How can a small protein grip a site where oily methionines, leucines and a phenylalanine lie among charged side chains? It has to cover the nonpolar surface without stranding polar groups away from water. That is the problem posed by this DUF1993 domain-containing protein from Tateyamaria. Nothing here is measured: every structure and outcome is predicted.

Target sequence: MDLYDATIPPLKRLTDAVGRLLDCLDDPARLEERLAPDSFTAAEHFCVALGYVARTVMPLMGDEVPEMPMDTDPGAILALAHDMRFLLDQLDRSALDGAERRKISHVAGEAELTQTGRDYALLYALPNAQFHLTLAYATVRMAGARVGKGDLDGFHIYSPGTSLVSDTPLN

Starting binder, a 79-residue minibinder: MEDEDESKEDLIEEILRILKRNRDYSAAFLKMLLRIIKIVLPDYEDDEEVKKVIKLIEDAIKDNEDREDNGEYFRDYDY

Folding the sequences together gives this model.
Amino acid sequence: MDLYDATIPPLKRLTDAVGRLLDCLDDPARLEERLAPDSFTAAEHFCVALGYVARTVMPLMGDEVPEMPMDTDPGAILALAHDMRFLLDQLDRSALDGAERRKISHVAGEAELTQTGRDYALLYALPNAQFHLTLAYATVRMAGARVGKGDLDGFHIYSPGTSLVSDTPLN
Amino acid sequence: MEDEDESKEDLIEEILRILKRNRDYSAAFLKMLLRIIKIVLPDYEDDEEVKKVIKLIEDAIKDNEDREDNGEYFRDYDY
Repeated sequence: MDLYDATIPPLKRLTDAVGRLLDCLDDPARLEERLAPDSFTAAEHFCVALGYVARTVMPLMGDEVPEMPMDTDPGAILALAHDMRFLLDQLDRSALDGAERRKISHVAGEAELTQTGRDYALLYALPNAQFHLTLAYATVRMAGARVGKGDLDGFHIYSPGTSLVSDTPLN
Repeated sequence: MEDEDESKEDLIEEILRILKRNRDYSAAFLKMLLRIIKIVLPDYEDDEEVKKVIKLIEDAIKDNEDREDNGEYFRDYDY
């Protein structure tokens, strides 16, 4: 699997998941919740997850990551998801030519890292994008949103009202 | 070659459609779009139609940077 196939489809699915999860919210106030006092809100997690579209593809194309918006309004998050998806739709395989072995230097917190484009994308950027998407999901679910695994991953299907714990009790 | 010309024309048409929408796009979005155009259409310096689109995007970036000094900015994505 080349780098394009390992990165662009997953990022497209991430942008789709944001839109899907936002559509599931009966109350936008759930976006203001956080799992811990020192955690991002769900809205902020969504924004950062979408920002990883840029943080993944721009270095792989050999360019700097632009300053990304952090507008936590639900309409703004949805617009950002659509904008990132549009950009991903324009990329062809040639956009990532030479990216797999390109050395990418970046900072993670206080850590200064240099990775190949392959390692940067697969070991750092995509896992962090998924981290934020998953925490946004978990945060709105804890706050009462009626979302499940299929709303997050776009693959699982459950009947309305299904409980995962009622299907296989944890003991 | 014909597939490449049709793909280029499709991309240009889509970009023009996007730029005609009644909304402002962030400088970040426009900068990413500009980078993608230059990579996907590597002969853009020899194509007058593409150069016009690039100019439109560059002008939009400058306009948006002039207006974004009061916008919200990211601090640190992680802690």

Each candidate is made from the best design so far and compared with it. Residues are the binder's unless assigned to the target.

Problem: Is a candidate with F to I at position 29, R to M at 35, F to Y at 74 and D to E at 78 predicted to be preferred over the starting design?

Solution: No, the starting design is predicted to bind better. In helix 2, M35 loses arginine's salt bridge to target D63, and I29 moves from target D83, F86 and L87 to M68, L80 and M84. Loop residues 74 and 78 lose their contacts and the pose shifts, so no single mutation can be blamed.

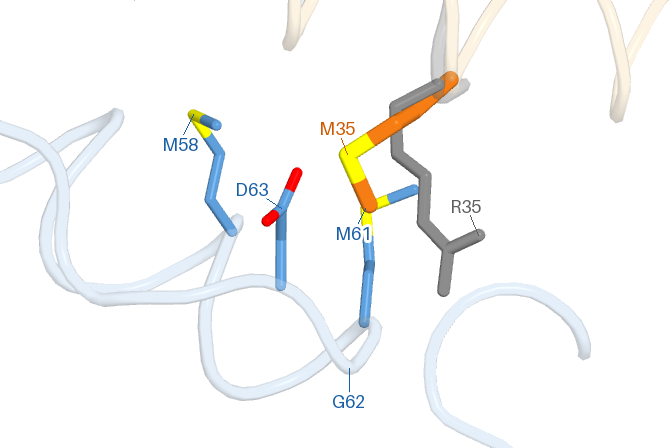
R to M at position 35 near target M58, M61 and D63, with the old side chain gray, the new one orange and target residues blue. These views use one predicted model apiece and draw its polar contacts as dashes; the text counts only contacts that most of the models share.

Problem: How does S to P at position 26 stack up on predicted binding?

Solution: It falls behind. Proline touches target E67, where serine had no steady partner, but the pose shifts and R23 loses its salt bridge to target D83. The rigid ring may distort this loop.

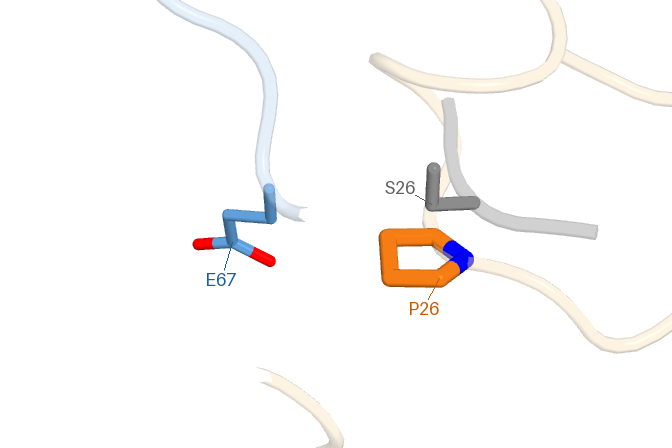
S to P at position 26 beside target E67, with the old binder laid onto the new pose.

Problem: What does Y to F at position 79 do to predicted affinity?

Solution: It lowers it. The previously unengaged terminal residue now meets target F40 and makes a backbone hydrogen bond with target Y52, while Y73 leaves target E67. These contacts do not explain the decline.

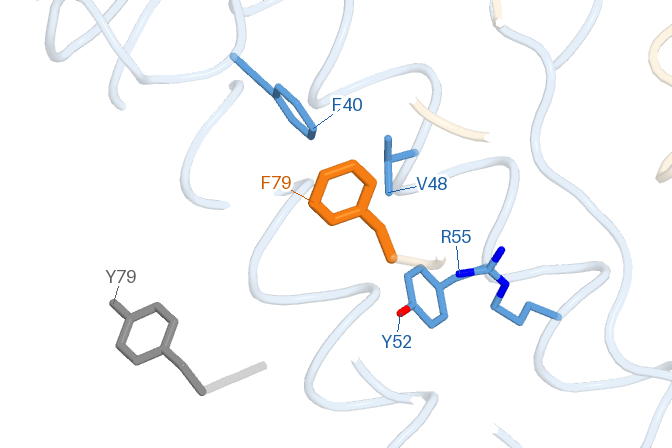
Y to F at position 79 near target F40, Y52 and R55, with the old binder laid onto the new pose.

Problem: Does A to M at position 28 strengthen or weaken the modelled complex?

Solution: Neither. Methionine keeps alanine's contacts with target P66 and M68 and reaches A54, P69 and M84, while F74 loses target M68. Covering more surface brings no clear gain, and the starting design stays.

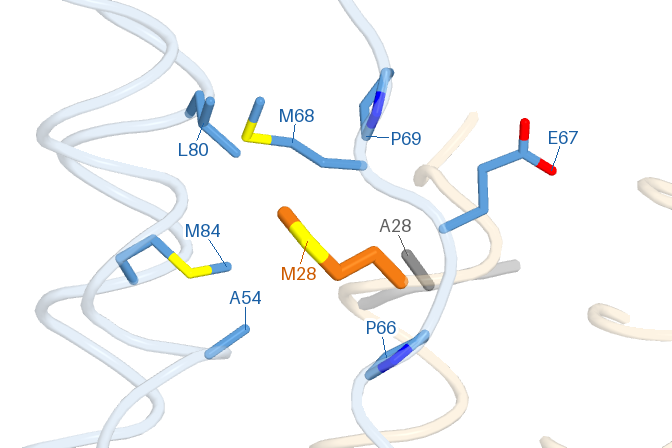
A to M at position 28 among target A54, P66, M68, P69 and M84.

Problem: Does a candidate with I to F at position 15, R to K at 35, R to F at 75 and D to Y at 76 gain or lose predicted affinity?

Solution: It gains, becoming the best design so far. Three unengaged positions find partners as the pose shifts: F15 in helix 1 lies against target F86, F75 against target E67 and P69, and Y76 against target V48 and M70, with a hydrogen bond to target R55. K35 preserves the salt bridge to target D63. Added aromatic contact plausibly helps, though the credit cannot be divided. All four mutations carry forward.

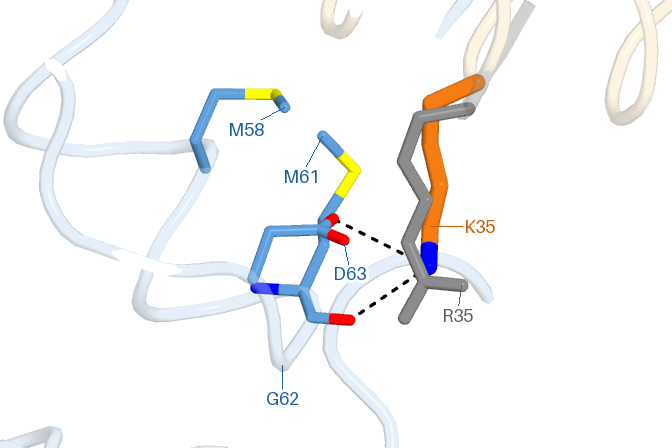
R to K at position 35 near target M58, M61 and D63.

Problem: What binding outcome is expected from E to M at position 14, R to Q at 21, V to I at 40 and F to Q at 75?

Solution: Binding is likely much impaired, and the binder cannot be placed reliably. Before, R21 paired with target D83, while E14, V40 and F75 touched target F86, Q90 and P69, respectively. Giving up a salt bridge and a ring may outweigh removing E14's charge from near target D83.

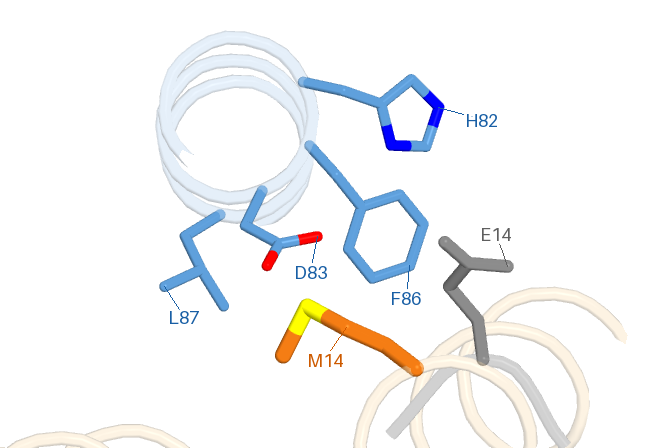
E to M at position 14 near target H82, D83 and F86.

Problem: Would the candidate with F to M at position 15 be preferred for engaging the target?

Solution: No, the best design so far is predicted to bind better. Methionine still reaches target F86, but a flexible chain probably fits that ring less well than another flat ring does.

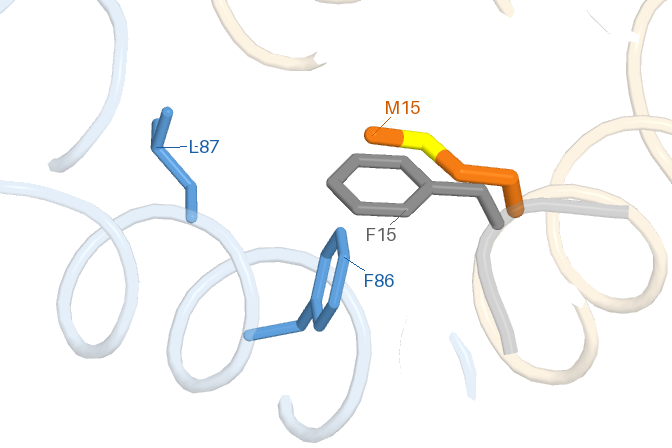
F to M at position 15 beside target F86 and L87.

Problem: Where does L to H at position 11 stand on predicted binding?

Solution: Behind the best design so far. This helix 1 position trades nonpolar contact with target F86 for a hydrogen bond to target Q90. That bond competes with water and may not repay the loss.

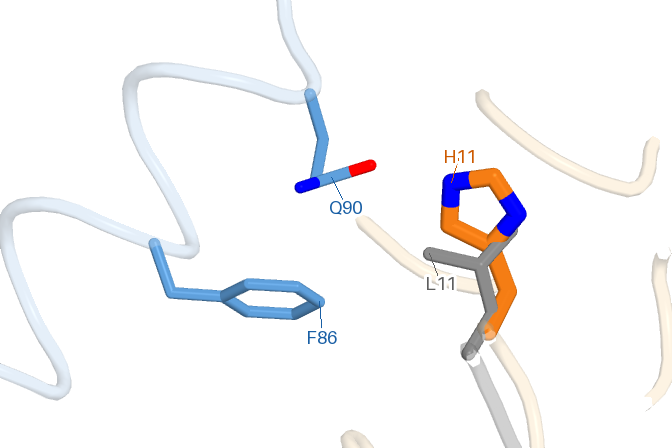
L to H at position 11 near target F86 and Q90.

Problem: What does S to V at position 26 do to computed affinity?

Solution: It lowers it sharply, leaving no dependable binding position. Serine lay against target P69. Branched valine, like proline, may restrict the loop leading into helix 2, though no contacts are available to confirm this.

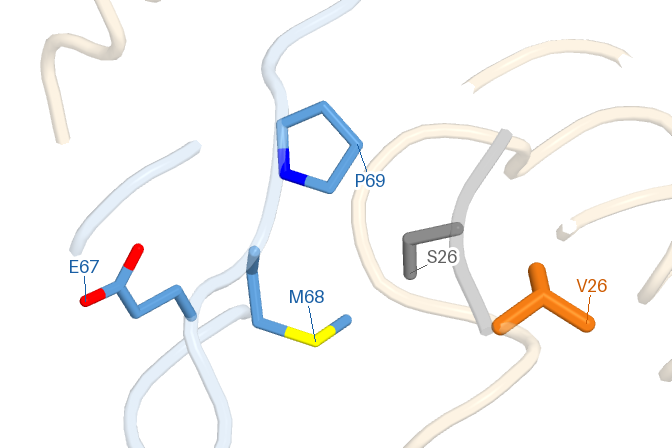
S to V at position 26 near target E67, M68 and P69, with the variant laid onto the earlier design's pose.

Problem: Do R to W at position 21, Y to F at 25, K to R at 31 and K to R at 35 strengthen or weaken the modelled complex?

Solution: They weaken it greatly. W21 gives up the salt bridge to target D83 for contact with target A76 and A79, and F25 moves from target D71 to M68, P69 and L80. Yet R35 keeps its pairing with target D63, R31 gains one with target E64, and R17 takes over target D83. The contacts leave so large a drop unexplained.

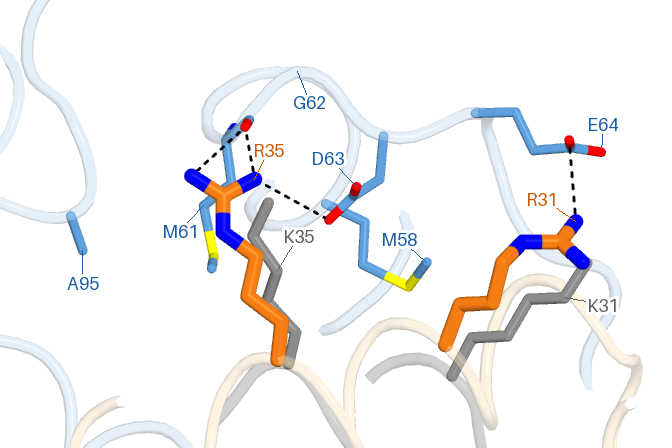
K to R at positions 35 and 31 near target M61, D63 and E64.

Problem: Is affinity predicted to be gained or lost with F to A at position 15, S to D at 26, I to V at 39 and F to N at 75?

Solution: Much is lost. A15 no longer reaches target F86, D26 puts negative charge beside target E67, and V39 loses an already faint contact. N75 hydrogen-bonds to target E67 but leaves target P69. Lost nonpolar contact and repulsion could both contribute.

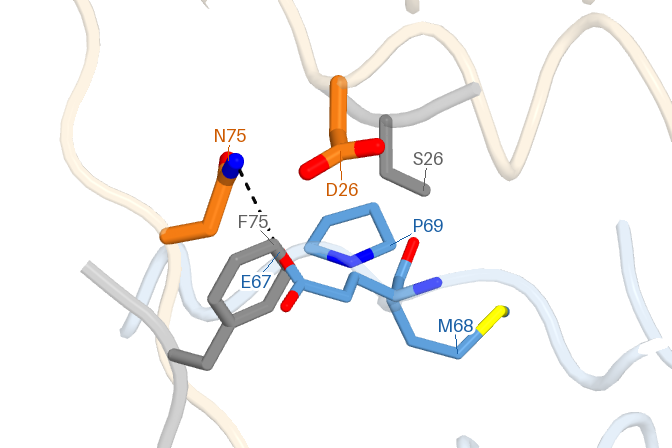
S to D at position 26 and F to N at 75 near target E67, M68 and P69.

Problem: What is the expected binding outcome of F to W at position 15?

Solution: It is likely far poorer. Tryptophan still touches target F86, but S26 loses target P69. The larger ring system may nudge the binder out of place. Together with the methionine result, this suggests that both shape and size matter here.

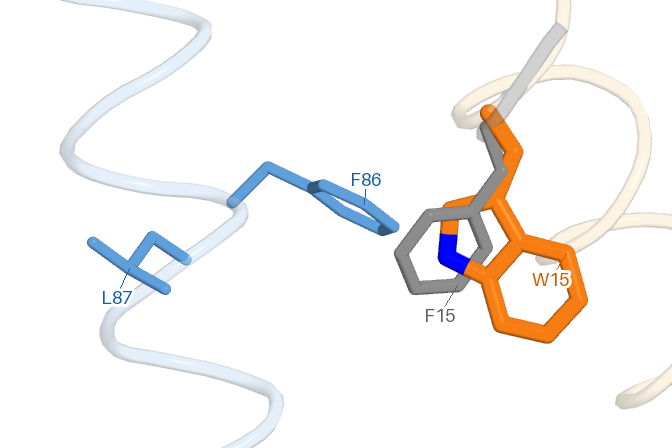
F to W at position 15 beside target F86 and L87.

Problem: Would the candidate with K to E at position 35 be preferred over the best design so far?

Solution: No, it is predicted to bind less well. Lysine paired with target D63 and hydrogen-bonded to the backbone of target M61. Glutamate does neither and sets like charges together, which probably explains the decline.

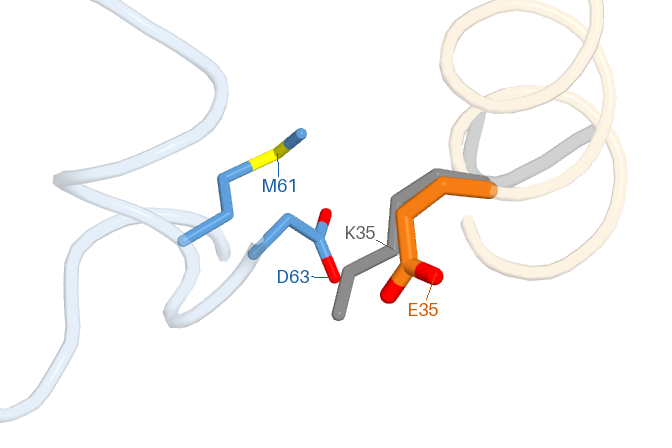
K to E at position 35 near target M61 and D63.

Problem: How does A to S at position 28 compare on predicted binding?

Solution: It comes out ahead and carries forward. Serine keeps alanine's contact with target P66 and adds a hydrogen bond to the backbone of target E67. Nearby, Y25 gains one to the backbone of target M68, although N22 loses its bond to target D83. A small polar group seems to serve this loop edge better than methionine's bulk did in the earlier design.

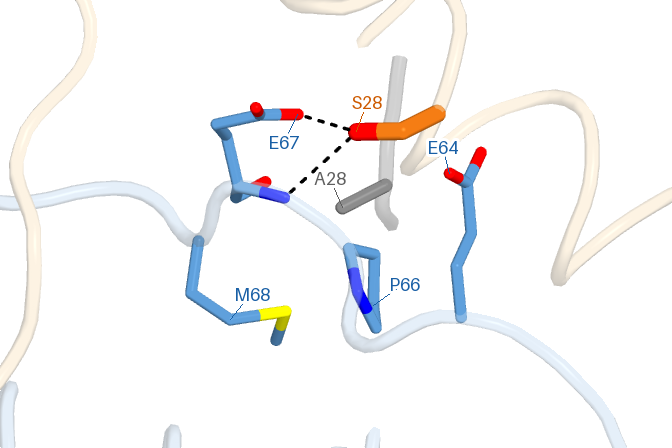
A to S at position 28 near target P66, E67 and M68.

Problem: What do I to F at position 18, R to N at 21, Y to R at 25 and D to E at 78 do to predicted affinity?

Solution: Nothing meaningful, so they are not kept. F18 adds target L87 to its contacts with D83 and F86. N21 loses the salt bridge to target D83, which N22 now hydrogen-bonds. R25 loses the bond to target M68's backbone, and E78 loses a marginal contact. Gains and losses may cancel.

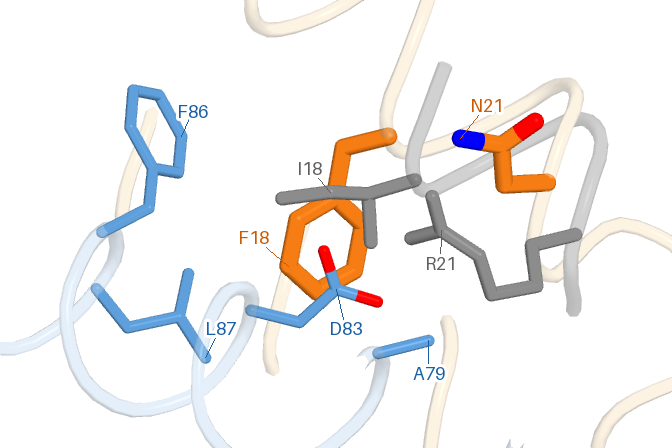
I to F at position 18 and R to N at 21 near target A79, D83, F86 and L87.

Problem: Does I to V at position 36 strengthen or weaken the modelled complex?

Solution: It does neither, and isoleucine stays. Both side chains reach target L87 and Q90 from helix 2, so the extra carbon appears dispensable.

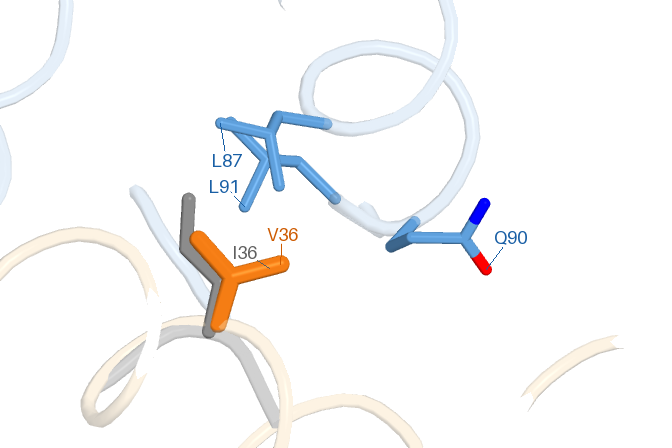
I to V at position 36 near target L87, Q90 and L91.

The best design overall carries I to F at position 15, A to S at 28, R to K at 35, R to F at 75 and D to Y at 76. It is predicted to bind far better than the start, with a confidently modelled interface.

Final binder: MEDEDESKEDLIEEFLRILKRNRDYSASFLKMLLKIIKIVLPDYEDDEEVKKVIKLIEDAIKDNEDREDNGEYFFYYDY

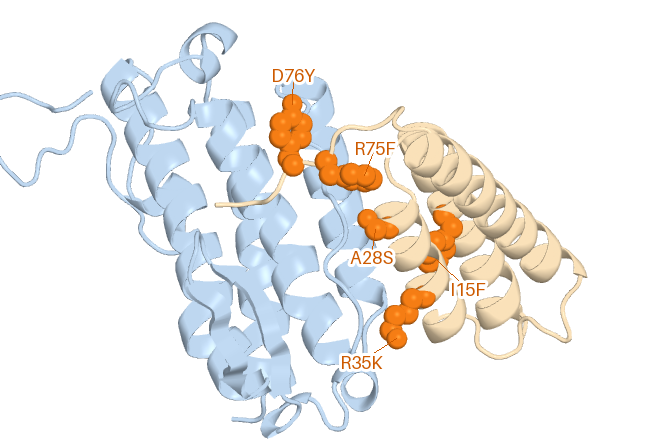
The final complex, with the target pale blue, the binder pale orange and side chains that differ from the start as orange spheres.

The predictions favor nonpolar cover for target F86 from helix 1, with leucine at position 11 and phenylalanine at 15, alongside I18. In helix 2, F29 and M32 lie against the target's methionine-rich surface, though neither is tested alone, and position 36 accepts isoleucine or valine. At the tail, Y76 and Y79 reach target M70 and F40.

Around this core, the predictions favor positive charge at 35 for target D63 and small serines at 26 and 28, which hydrogen-bond to the backbone of target E67. R21 pairs with target D83 and Y25 bonds to target M68's backbone, but a candidate lacking both holds level. The choices to avoid are histidine at 11, methionine or tryptophan at 15, proline or valine at 26, glutamate at 35 and, at least in the starting design, phenylalanine at 79. Extra contacts alone do not ensure better predicted binding: size, shape and charge have to suit the neighboring target residues.